Designing a small binder for a sialate O-acetylesterase domain

This site poses two chemical problems at once. It offers a strand edge, whose backbone needs hydrogen-bond partners, and neighbouring helices that mix oily side chains with charged and polar ones. A binder has to cover the oily surface without stranding polar groups away from water.

The target is a sialate O-acetylesterase domain-containing protein from the PVC group of bacteria: MMARFQIALKALELGGHTPVVRGLLWMQGEQDSKRQESAASYAANLKYLRDRVVSDLGLQELPLVFGQVLPYSEAKPRFVARDVIRAQMAAADQGSGAPESIKRARMVSTDGFGLHADTVHYNADGQWQLGVSMACAMQELRQMKR

The starting binder is an 87-residue miniprotein: DVDFDGVRFAVFEDDDPLVVAFRSDDDEDESEYALLALIITSDDGTLFLFVLMFPSSVSLSDVDNMDDEDAVLFRLDEDGEVRYRVI

Predicted complex (target, then binder):
Amino acid sequence: MMARFQIALKALELGGHTPVVRGLLWMQGEQDSKRQESAASYAANLKYLRDRVVSDLGLQELPLVFGQVLPYSEAKPRFVARDVIRAQMAAADQGSGAPESIKRARMVSTDGFGLHADTVHYNADGQWQLGVSMACAMQELRQMKR
Amino acid sequence: DVDFDGVRFAVFEDDDPLVVAFRSDDDEDESEYALLALIITSDDGTLFLFVLMFPSSVSLSDVDNMDDEDAVLFRLDEDGEVRYRVI
Repeated sequence: MMARFQIALKALELGGHTPVVRGLLWMQGEQDSKRQESAASYAANLKYLRDRVVSDLGLQELPLVFGQVLPYSEAKPRFVARDVIRAQMAAADQGSGAPESIKRARMVSTDGFGLHADTVHYNADGQWQLGVSMACAMQELRQMKR
Repeated sequence: DVDFDGVRFAVFEDDDPLVVAFRSDDDEDESEYALLALIITSDDGTLFLFVLMFPSSVSLSDVDNMDDEDAVLFRLDEDGEVRYRVI
């Protein structure tokens, strides 16, 4: 993971650029909803992920935008802690007021986005909606002064 | 070479070079990857998006052992989308 980021930044330098990391985007969490422990610790683990990127890349700050996993679906019953992880994701948002809130982090909801017929995978429209929502959230984070 | 059809982000372009609109041509995409992306700017105003793709089995409970399967570098500018591949 981190080695690939460093390789990419070095490749940009060799291509004549002066790269500056401006933000981090993350879309994951369904796997962690299989177990109560990983779902209940999700906000802390998400903060650790960002802290590792900041530390390993030597950054001063790193705005984070992440997507909330979909509600429970009978098509995927083994993700038993989905409600727990969705609450952890909402708590991780900087505006949540929760102890788990992460400074300079924004959650985007994906409820109602376009899905394939299997009801669990985003279709092309849903993936576009995700990208639009993440871009809007990142712009808000970038425009908010501390 | 990595096809990024499974990764779609829209970053709205304005006076801030961090925000750039992006859209994939593929409208039939099914992604089973977890996605981690860096937004990167250059001193010439070029915007890059570097995406790591992880298997859907990865868990944040063990970040230090997360191994990506694939990586793609996108170059975005004022004139349109430009696709790059890294690694």

All structures and outcomes here are computed predictions, and real binding may differ.

At the start, the binder's first strand, residues 34 to 42, pairs with the target strand running from V20 to M27. Its second and third strands face the target's opening helix, and a loop around binder L60 lies against target W26 and the helix bearing Y48. Each step alters the reference, meaning the best design so far. Changes always refer to the binder, and target residues are identified as such.

Is D14Q/L18F/L52E/F54H likely to make the binder stickier toward the target? No, likely less sticky. Q14 loses the hydrogen bond to target Q139, and F18 leaves target M138. On the second strand, E52 keeps target M1 but loses R4 and F5, while H54 gives up target W26 and only grazes M1. Putting polar groups against this oily surface probably costs something, though the losses cannot be separated.

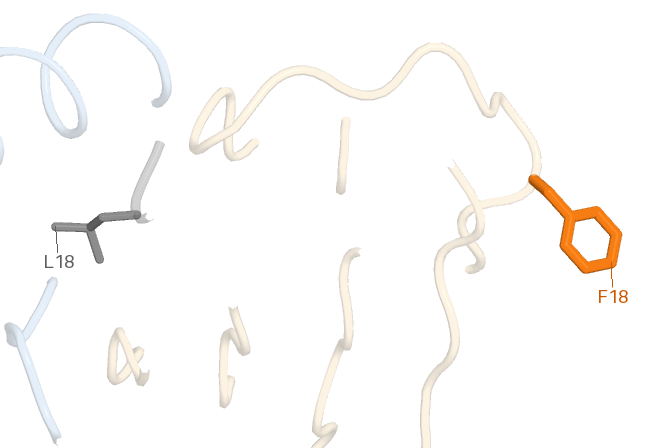
L18F, with the old binder laid onto the new pose and no target residue near enough to draw; close-ups show old side chains in gray, new ones in orange and target residues in blue. Each close-up shows one of several predicted models, with close polar atoms joined by dashes; the text counts only contacts that most of the models share.

Will D14S/L36I/D44R/L60E let the binder engage the target more strongly? No, less strongly, the model predicts. Binder L60 nestles among target W26, Y42, N45, L46 and L49, whereas E60 finds no lasting contact. A carboxylate is a poor match for that largely hydrophobic pocket, making it a likely culprit. I36 also loses target F5 and L24, and S14 loses target Q139. A new hydrogen bond from R44 to the backbone of target G16 does not compensate.

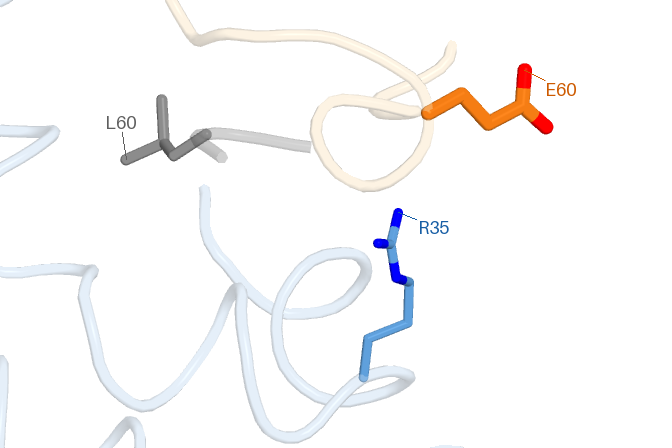
L60E near target R35, with the old binder laid onto the new pose.

Is the E13D/E30D/I39V/S57N variant a weaker or stronger predicted partner for the target? Apparently neither. The three loop changes have little contact before or after. On the first strand, the shorter V39 stops packing against target R22 and M138 but retains the backbone hydrogen bonds to R22 and G23, which may explain the tolerance. The starting design remains the reference.

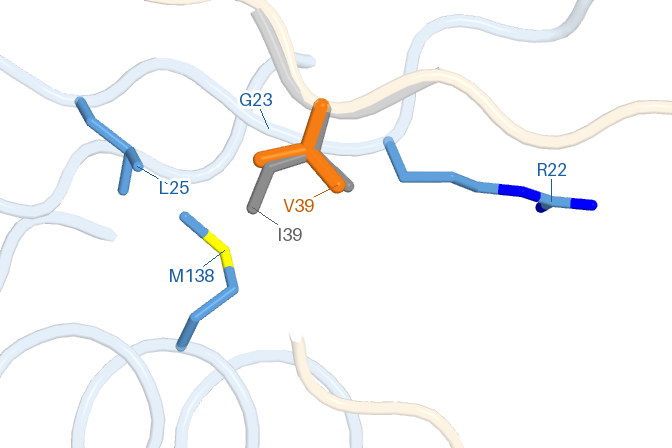
I39V with target R22, G23, L25 and M138.

Is E28N/L60Y/V63F/D68E likely to make the binder stickier? No, likely less sticky. Y60 still meets target W26, Y42 and N45, but loses L46, L49 and the backbone hydrogen bond to D32. F63 adds target M1 and R52, yet binder D64 lets go of target Y48, and E68 lacks the old salt bridge to target R4. Two larger rings may crowd this loop. Position 28 stays out of contact.

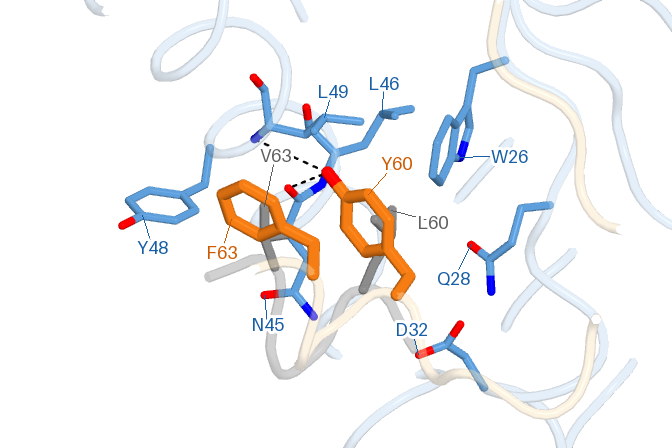
L60Y and V63F among target W26, D32, N45, L46, Y48 and L49.

Will E30R/E32F/L38R let the binder engage more strongly? No, it is expected to engage less strongly. Binder L38 rests on target F5 and V21. Arginine loses that packing and brings a positive charge close to target R22. The binder shifts, and L35 loses its backbone pairing with target M27. Since positions 30 and 32 make little contact either way, the charge at 38 is the likeliest cause.

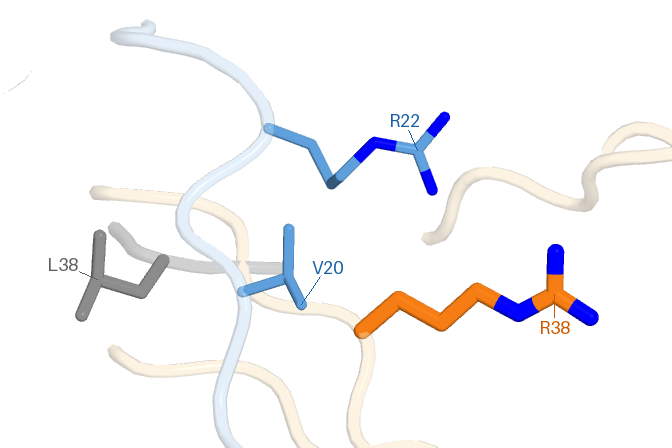
L38R beside target V20 and R22, with the old binder laid onto the new pose.

Is the A10S/L35Y/L73P variant a weaker or stronger partner? Weaker, it appears from the model. S10 loses alanine's contact with target W128. P73 trades target L12 for R4, and proline, lacking a backbone NH, may disturb the third strand. Binder D68 also loses its salt bridge to target R4. Y35 preserves the backbone bond to target M27, so suspicion falls more on the other changes.

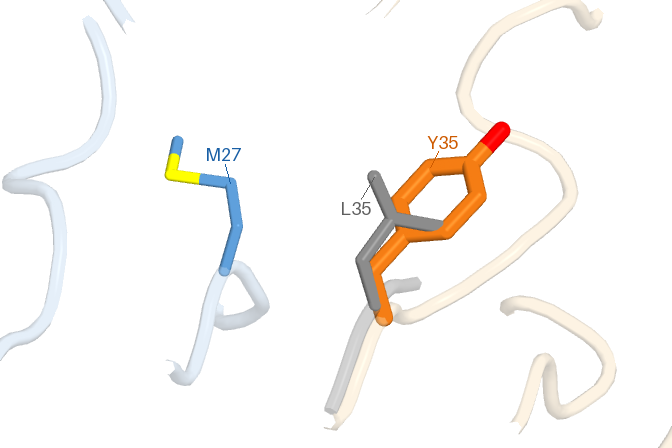
L35Y beside target M27.

Is G6K/R23A/I39F likely to make the binder stickier? Yes, likely stickier. F39 keeps the strand pairing and packs against target R22, G23 and R142, in place of isoleucine's reach toward L25 and M138. An aromatic face can lie well along arginine side chains. A23 touches target Q127, where arginine made no lasting contact, and binder E32 gains a hydrogen bond to target H121. K6 stays clear. The gain belongs to the set, and this design becomes the reference.

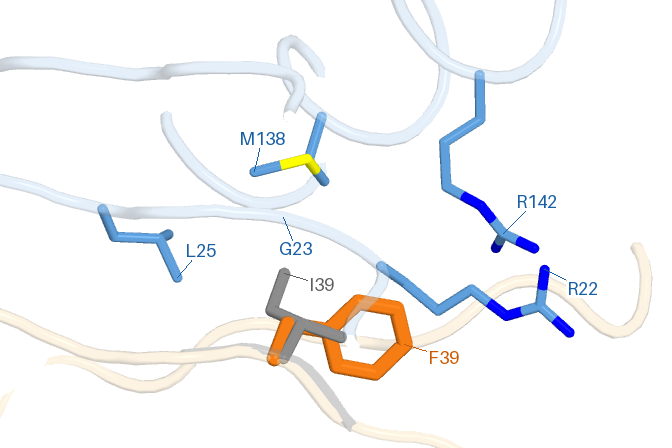
I39F with target R22, G23, L25, M138 and R142.

Will D14G/E32Q/I40N/L73M let the binder engage more strongly? No, less strongly, by prediction. Binder I40 fits against target L12, P19 and V21, while N40 touches only V20. An amide is a poor substitute on this hydrophobic patch, which plausibly explains much of the decline. Q32 also loses target H121. M73 retains target L12, and position 14 has no stable contact in either design.

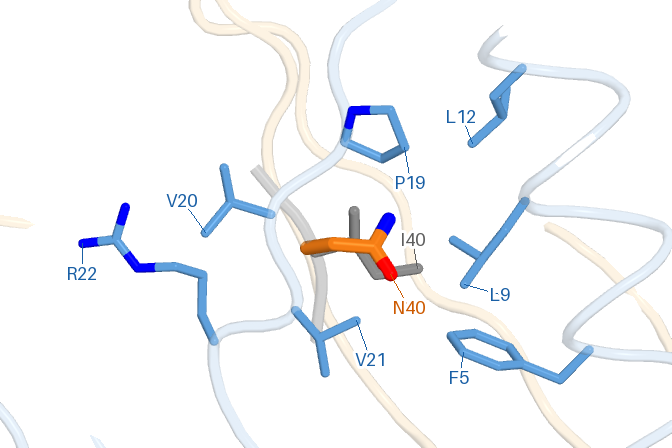
I40N with target L9, L12, P19, V20 and V21.

Is the D27V/F50V/S57T/D64P variant a weaker or stronger partner? Stronger, the prediction suggests. P64 gives up a hydrogen bond to target Y48 and a salt bridge to R52, and instead packs against Y48, L49 and R52. Nearby, binder V63 reaches target W26, N65 hydrogen-bonds to target R52, and M66 pairs with the backbone of target M1. Proline may settle the loop into a useful shape, though it is not tested alone. V50 keeps target F5 and A8, while V27 and T57 only brush the surface. All four changes enter the reference.

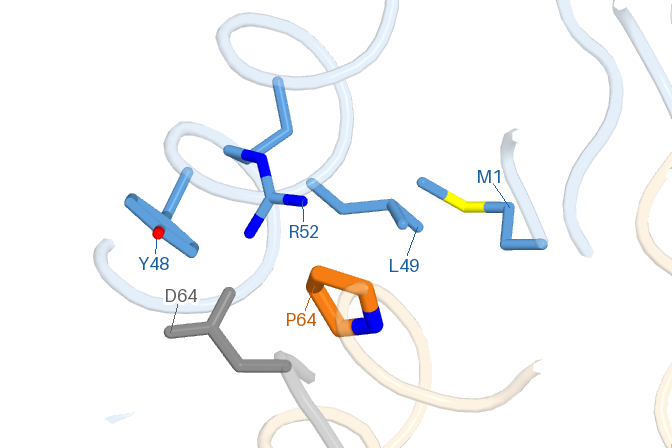
D64P with target M1, Y48, L49 and R52.

Is F12A/V19L/E32G/F39Y likely to make the binder stickier? No, likely unchanged. A12 gives up packing on target A135 and C136, while L19 spreads across G131, M134 and A135 of the same helix, so these may offset each other. Y39 keeps the strand pairing and adds target M138. G32 loses target H121 and a salt bridge to K76, suggesting that those contacts are dispensable here. The reference stays.

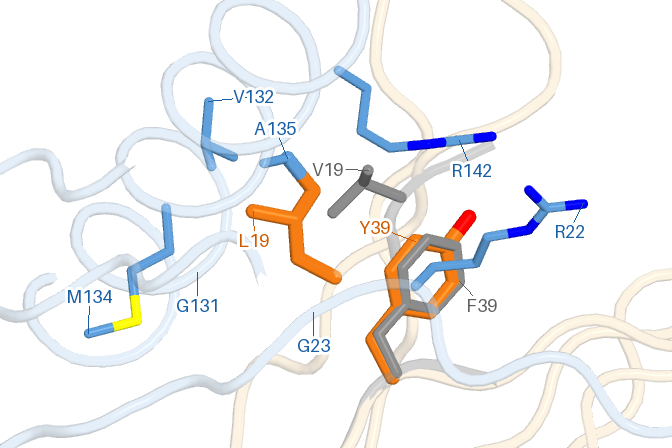
F39Y and V19L with target R22, G23, G131, M134, A135 and R142.

Will A21N/A37F/S59H/D68S let the binder engage more strongly? No, about as strongly, the model indicates. F37 makes the same backbone bond and packing contact with target L25 as alanine does. H59 settles against target Q31 and D32, S68 bonds through backbone to target R4, and N21 remains peripheral. However, the binder shifts and loses packing on target W128, A135 and C136, perhaps cancelling the gains. Nothing is carried forward.

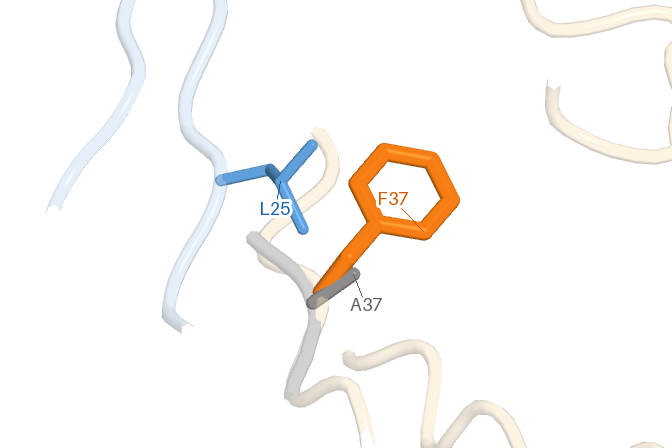
A37F beside target L25.

Is the R8S/D15H/L36W/L60Y variant a weaker or stronger partner? Much weaker, it appears from the model. Y60 hydrogen-bonds to target N45 and touches D32, but abandons W26, Y42, L46 and L49. W36 loses target F5 and L24, and binder V63 and P64 lose packing too. Both rings seem too bulky for the spaces that leucine fills. S8 still touches target W128, and position 15 has little contact to lose.

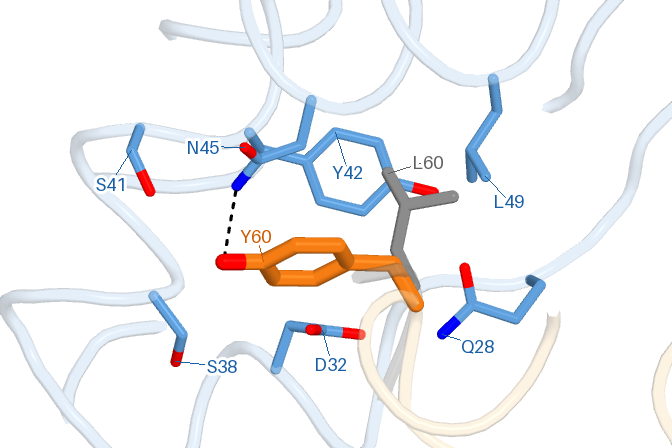
L60Y near target D32, Y42, N45 and L49.

Is L36I/P64E/E69N/L73V likely to make the binder stickier? No, likely unchanged. I36 keeps only target W26, V73 loosens from target L12, and N69 loses a hydrogen bond to target M1. Meanwhile, E64 packs on target Y48 and L49 and forms a salt bridge with R52, so proline is not the only workable choice. The tolerance of I36 also points toward L60E as the greater problem in their earlier combination. The reference stays.

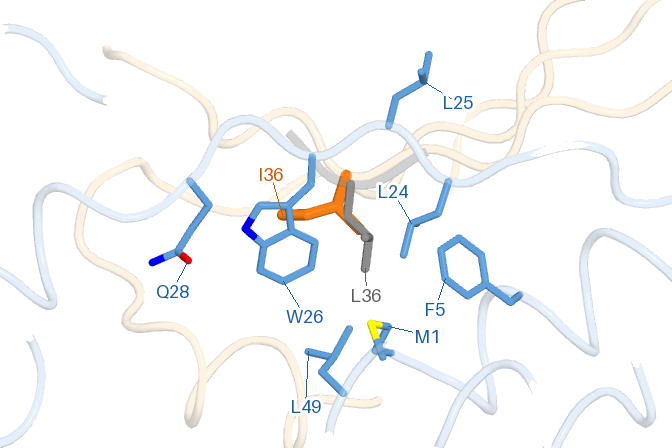
L36I with target M1, F5, L24, W26 and L49.

Will V20A/M53Y/D68P/R75E let the binder engage more strongly? Yes, more strongly, the model predicts. P68 packs against target R4, which aspartate only grazes in the reference, and binder S59 regains a hydrogen bond to target D32. Binder E69, however, loses its bonds to target M1 and R4. Positions 20, 53 and 75 make no lasting contact, so the interface explains the gain only partly, and effects on the binder's own fold may contribute. This design becomes the reference.

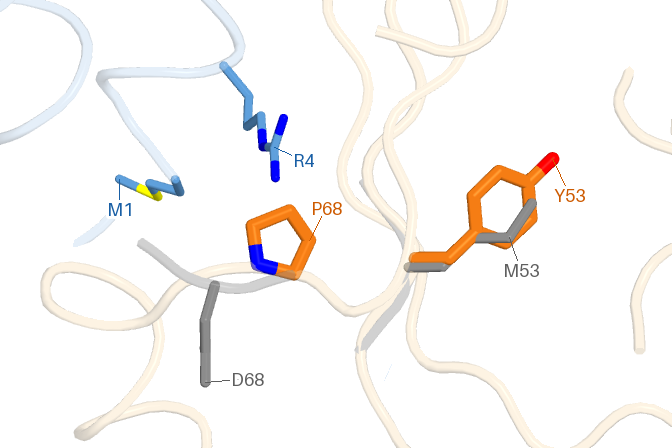
D68P and M53Y with target M1 and R4, the old binder laid onto the new pose.

Is the V19L/F22V/S61A variant a weaker or stronger predicted partner? Apparently neither. V22 loses phenylalanine's contact with target L25, which L19 now just brushes. Position 61 only skims target N45 as either serine or alanine. These look like peripheral contacts, and the reference stays.

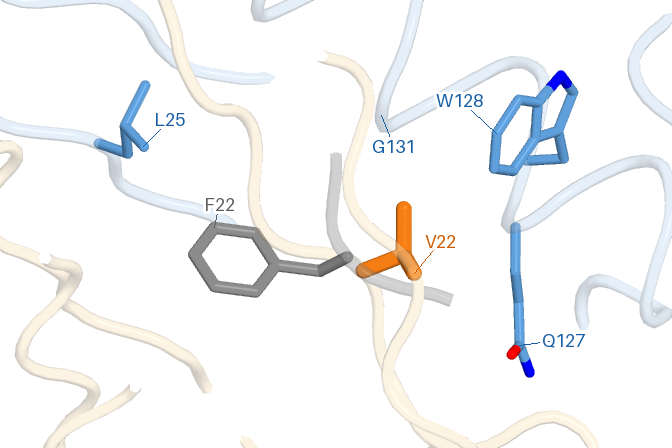
F22V with target L25, Q127, W128 and G131.

Is S24G/D25E/E32L/L60W likely to make the binder stickier? No, likely less sticky. W60 keeps the backbone bond to target D32 and touches N45, but loses W26, Y42, L46 and L49. As with tyrosine, the larger ring seems unable to sit where leucine does. L32 also loses the hydrogen bond to target H121. G24 preserves the backbone bond to target Q127, and position 25 stays marginal.

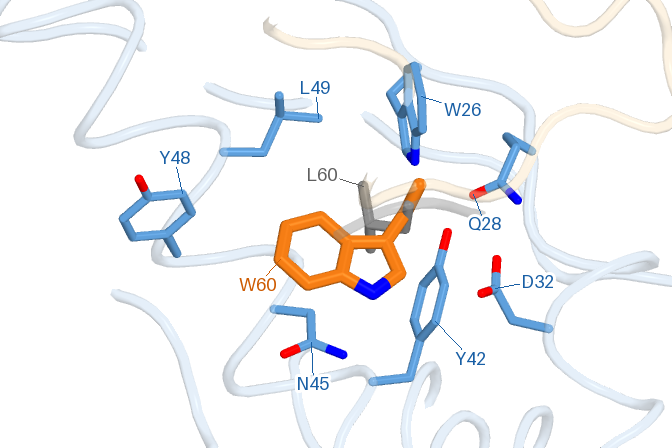
L60W with target W26, D32, Y42, N45 and L49.

Will A10V/L35G/A37F let the binder engage more strongly? No, about as strongly, by prediction. V10 covers target W128 and V132 just as alanine does, and F37 again adds no new partner beyond target L25. G35 loses the backbone bond to target M27, but binder A34 gains target W26 and D43 pairs with target T18 at the strand's other end, possibly balancing the loss. The reference stays.

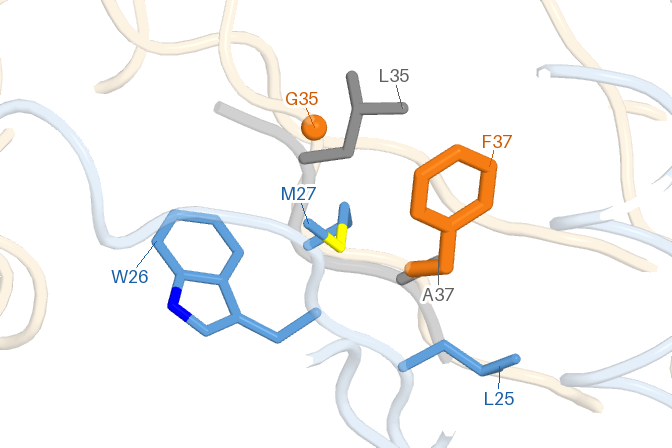
A37F and L35G with target L25, W26 and M27.

Is the A21K/F22Y/P64V/L73F variant a weaker or stronger partner? Far weaker, the prediction suggests. V64 touches the same target Y48, L49 and R52 as proline, F73 still meets target L12, K21 gains target W128, and Y22 moves from target L25 to L130. Elsewhere, binder L36 and L60 both lose target L49, and S59 loses target D32. The loop may have moved, but the contacts do not fully explain so large a drop.

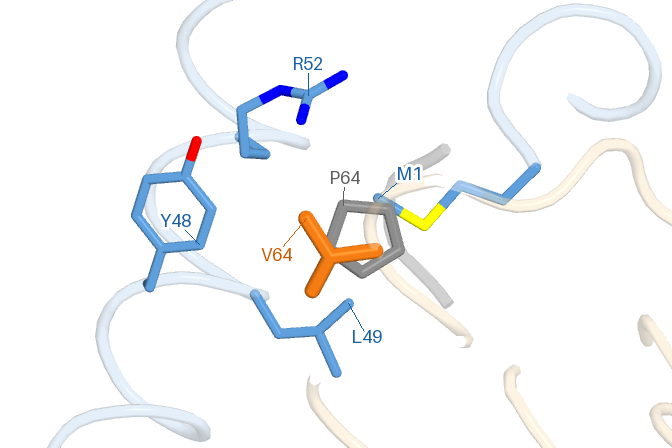
P64V with target M1, Y48, L49 and R52.

The best design combines G6K/R23A/I39F, D27V/F50V/S57T/D64P and V20A/M53Y/D68P/R75E. It is predicted to bind far better than the start, and its interface is modelled with confidence.

Its sequence is: DVDFDKVRFAVFEDDDPLVAAFASDDVEDESEYALLALFITSDDGTLFLVVLYFPSTVSLSDVPNMDPEDAVLFELDEDGEVRYRVI

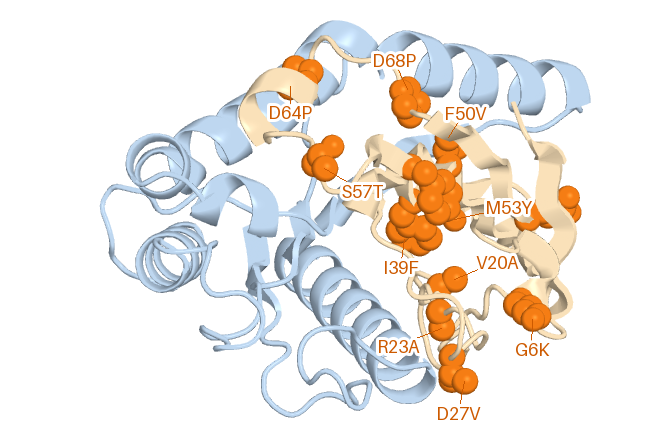
The final complex, with the target in pale blue, the binder in pale orange and side chains that differ from the start as orange spheres.

The predictions favor a binder whose first strand pairs with target V20 to M27 and carries hydrophobic side chains at 36, 38 and 40. Leucine suits 36 and 38, against target F5, V21, L24 and W26, and isoleucine suits 40, against target L9, L12 and P19. Position 39 does well with an aromatic ring beside target R22, while 37 accepts a small or large hydrophobic group. Nonpolar residues at 48, 50, 52 and 73 cover the target's opening helix, and a small one at 10 covers target W128.

The clearest preference is for leucine at binder 60, in the pocket formed by target W26, Y42, L46 and L49. Every design with glutamate, tyrosine or tryptophan there is predicted to bind less well. Prolines at 64 and 68 belong to improved designs, although neither is shown to be essential. Because the changes come in groups, each preference is an inference. On that basis, the predictions advise against positive charge at 38, polar side chains at 40 and 52, and bulky rings at 36 and 60.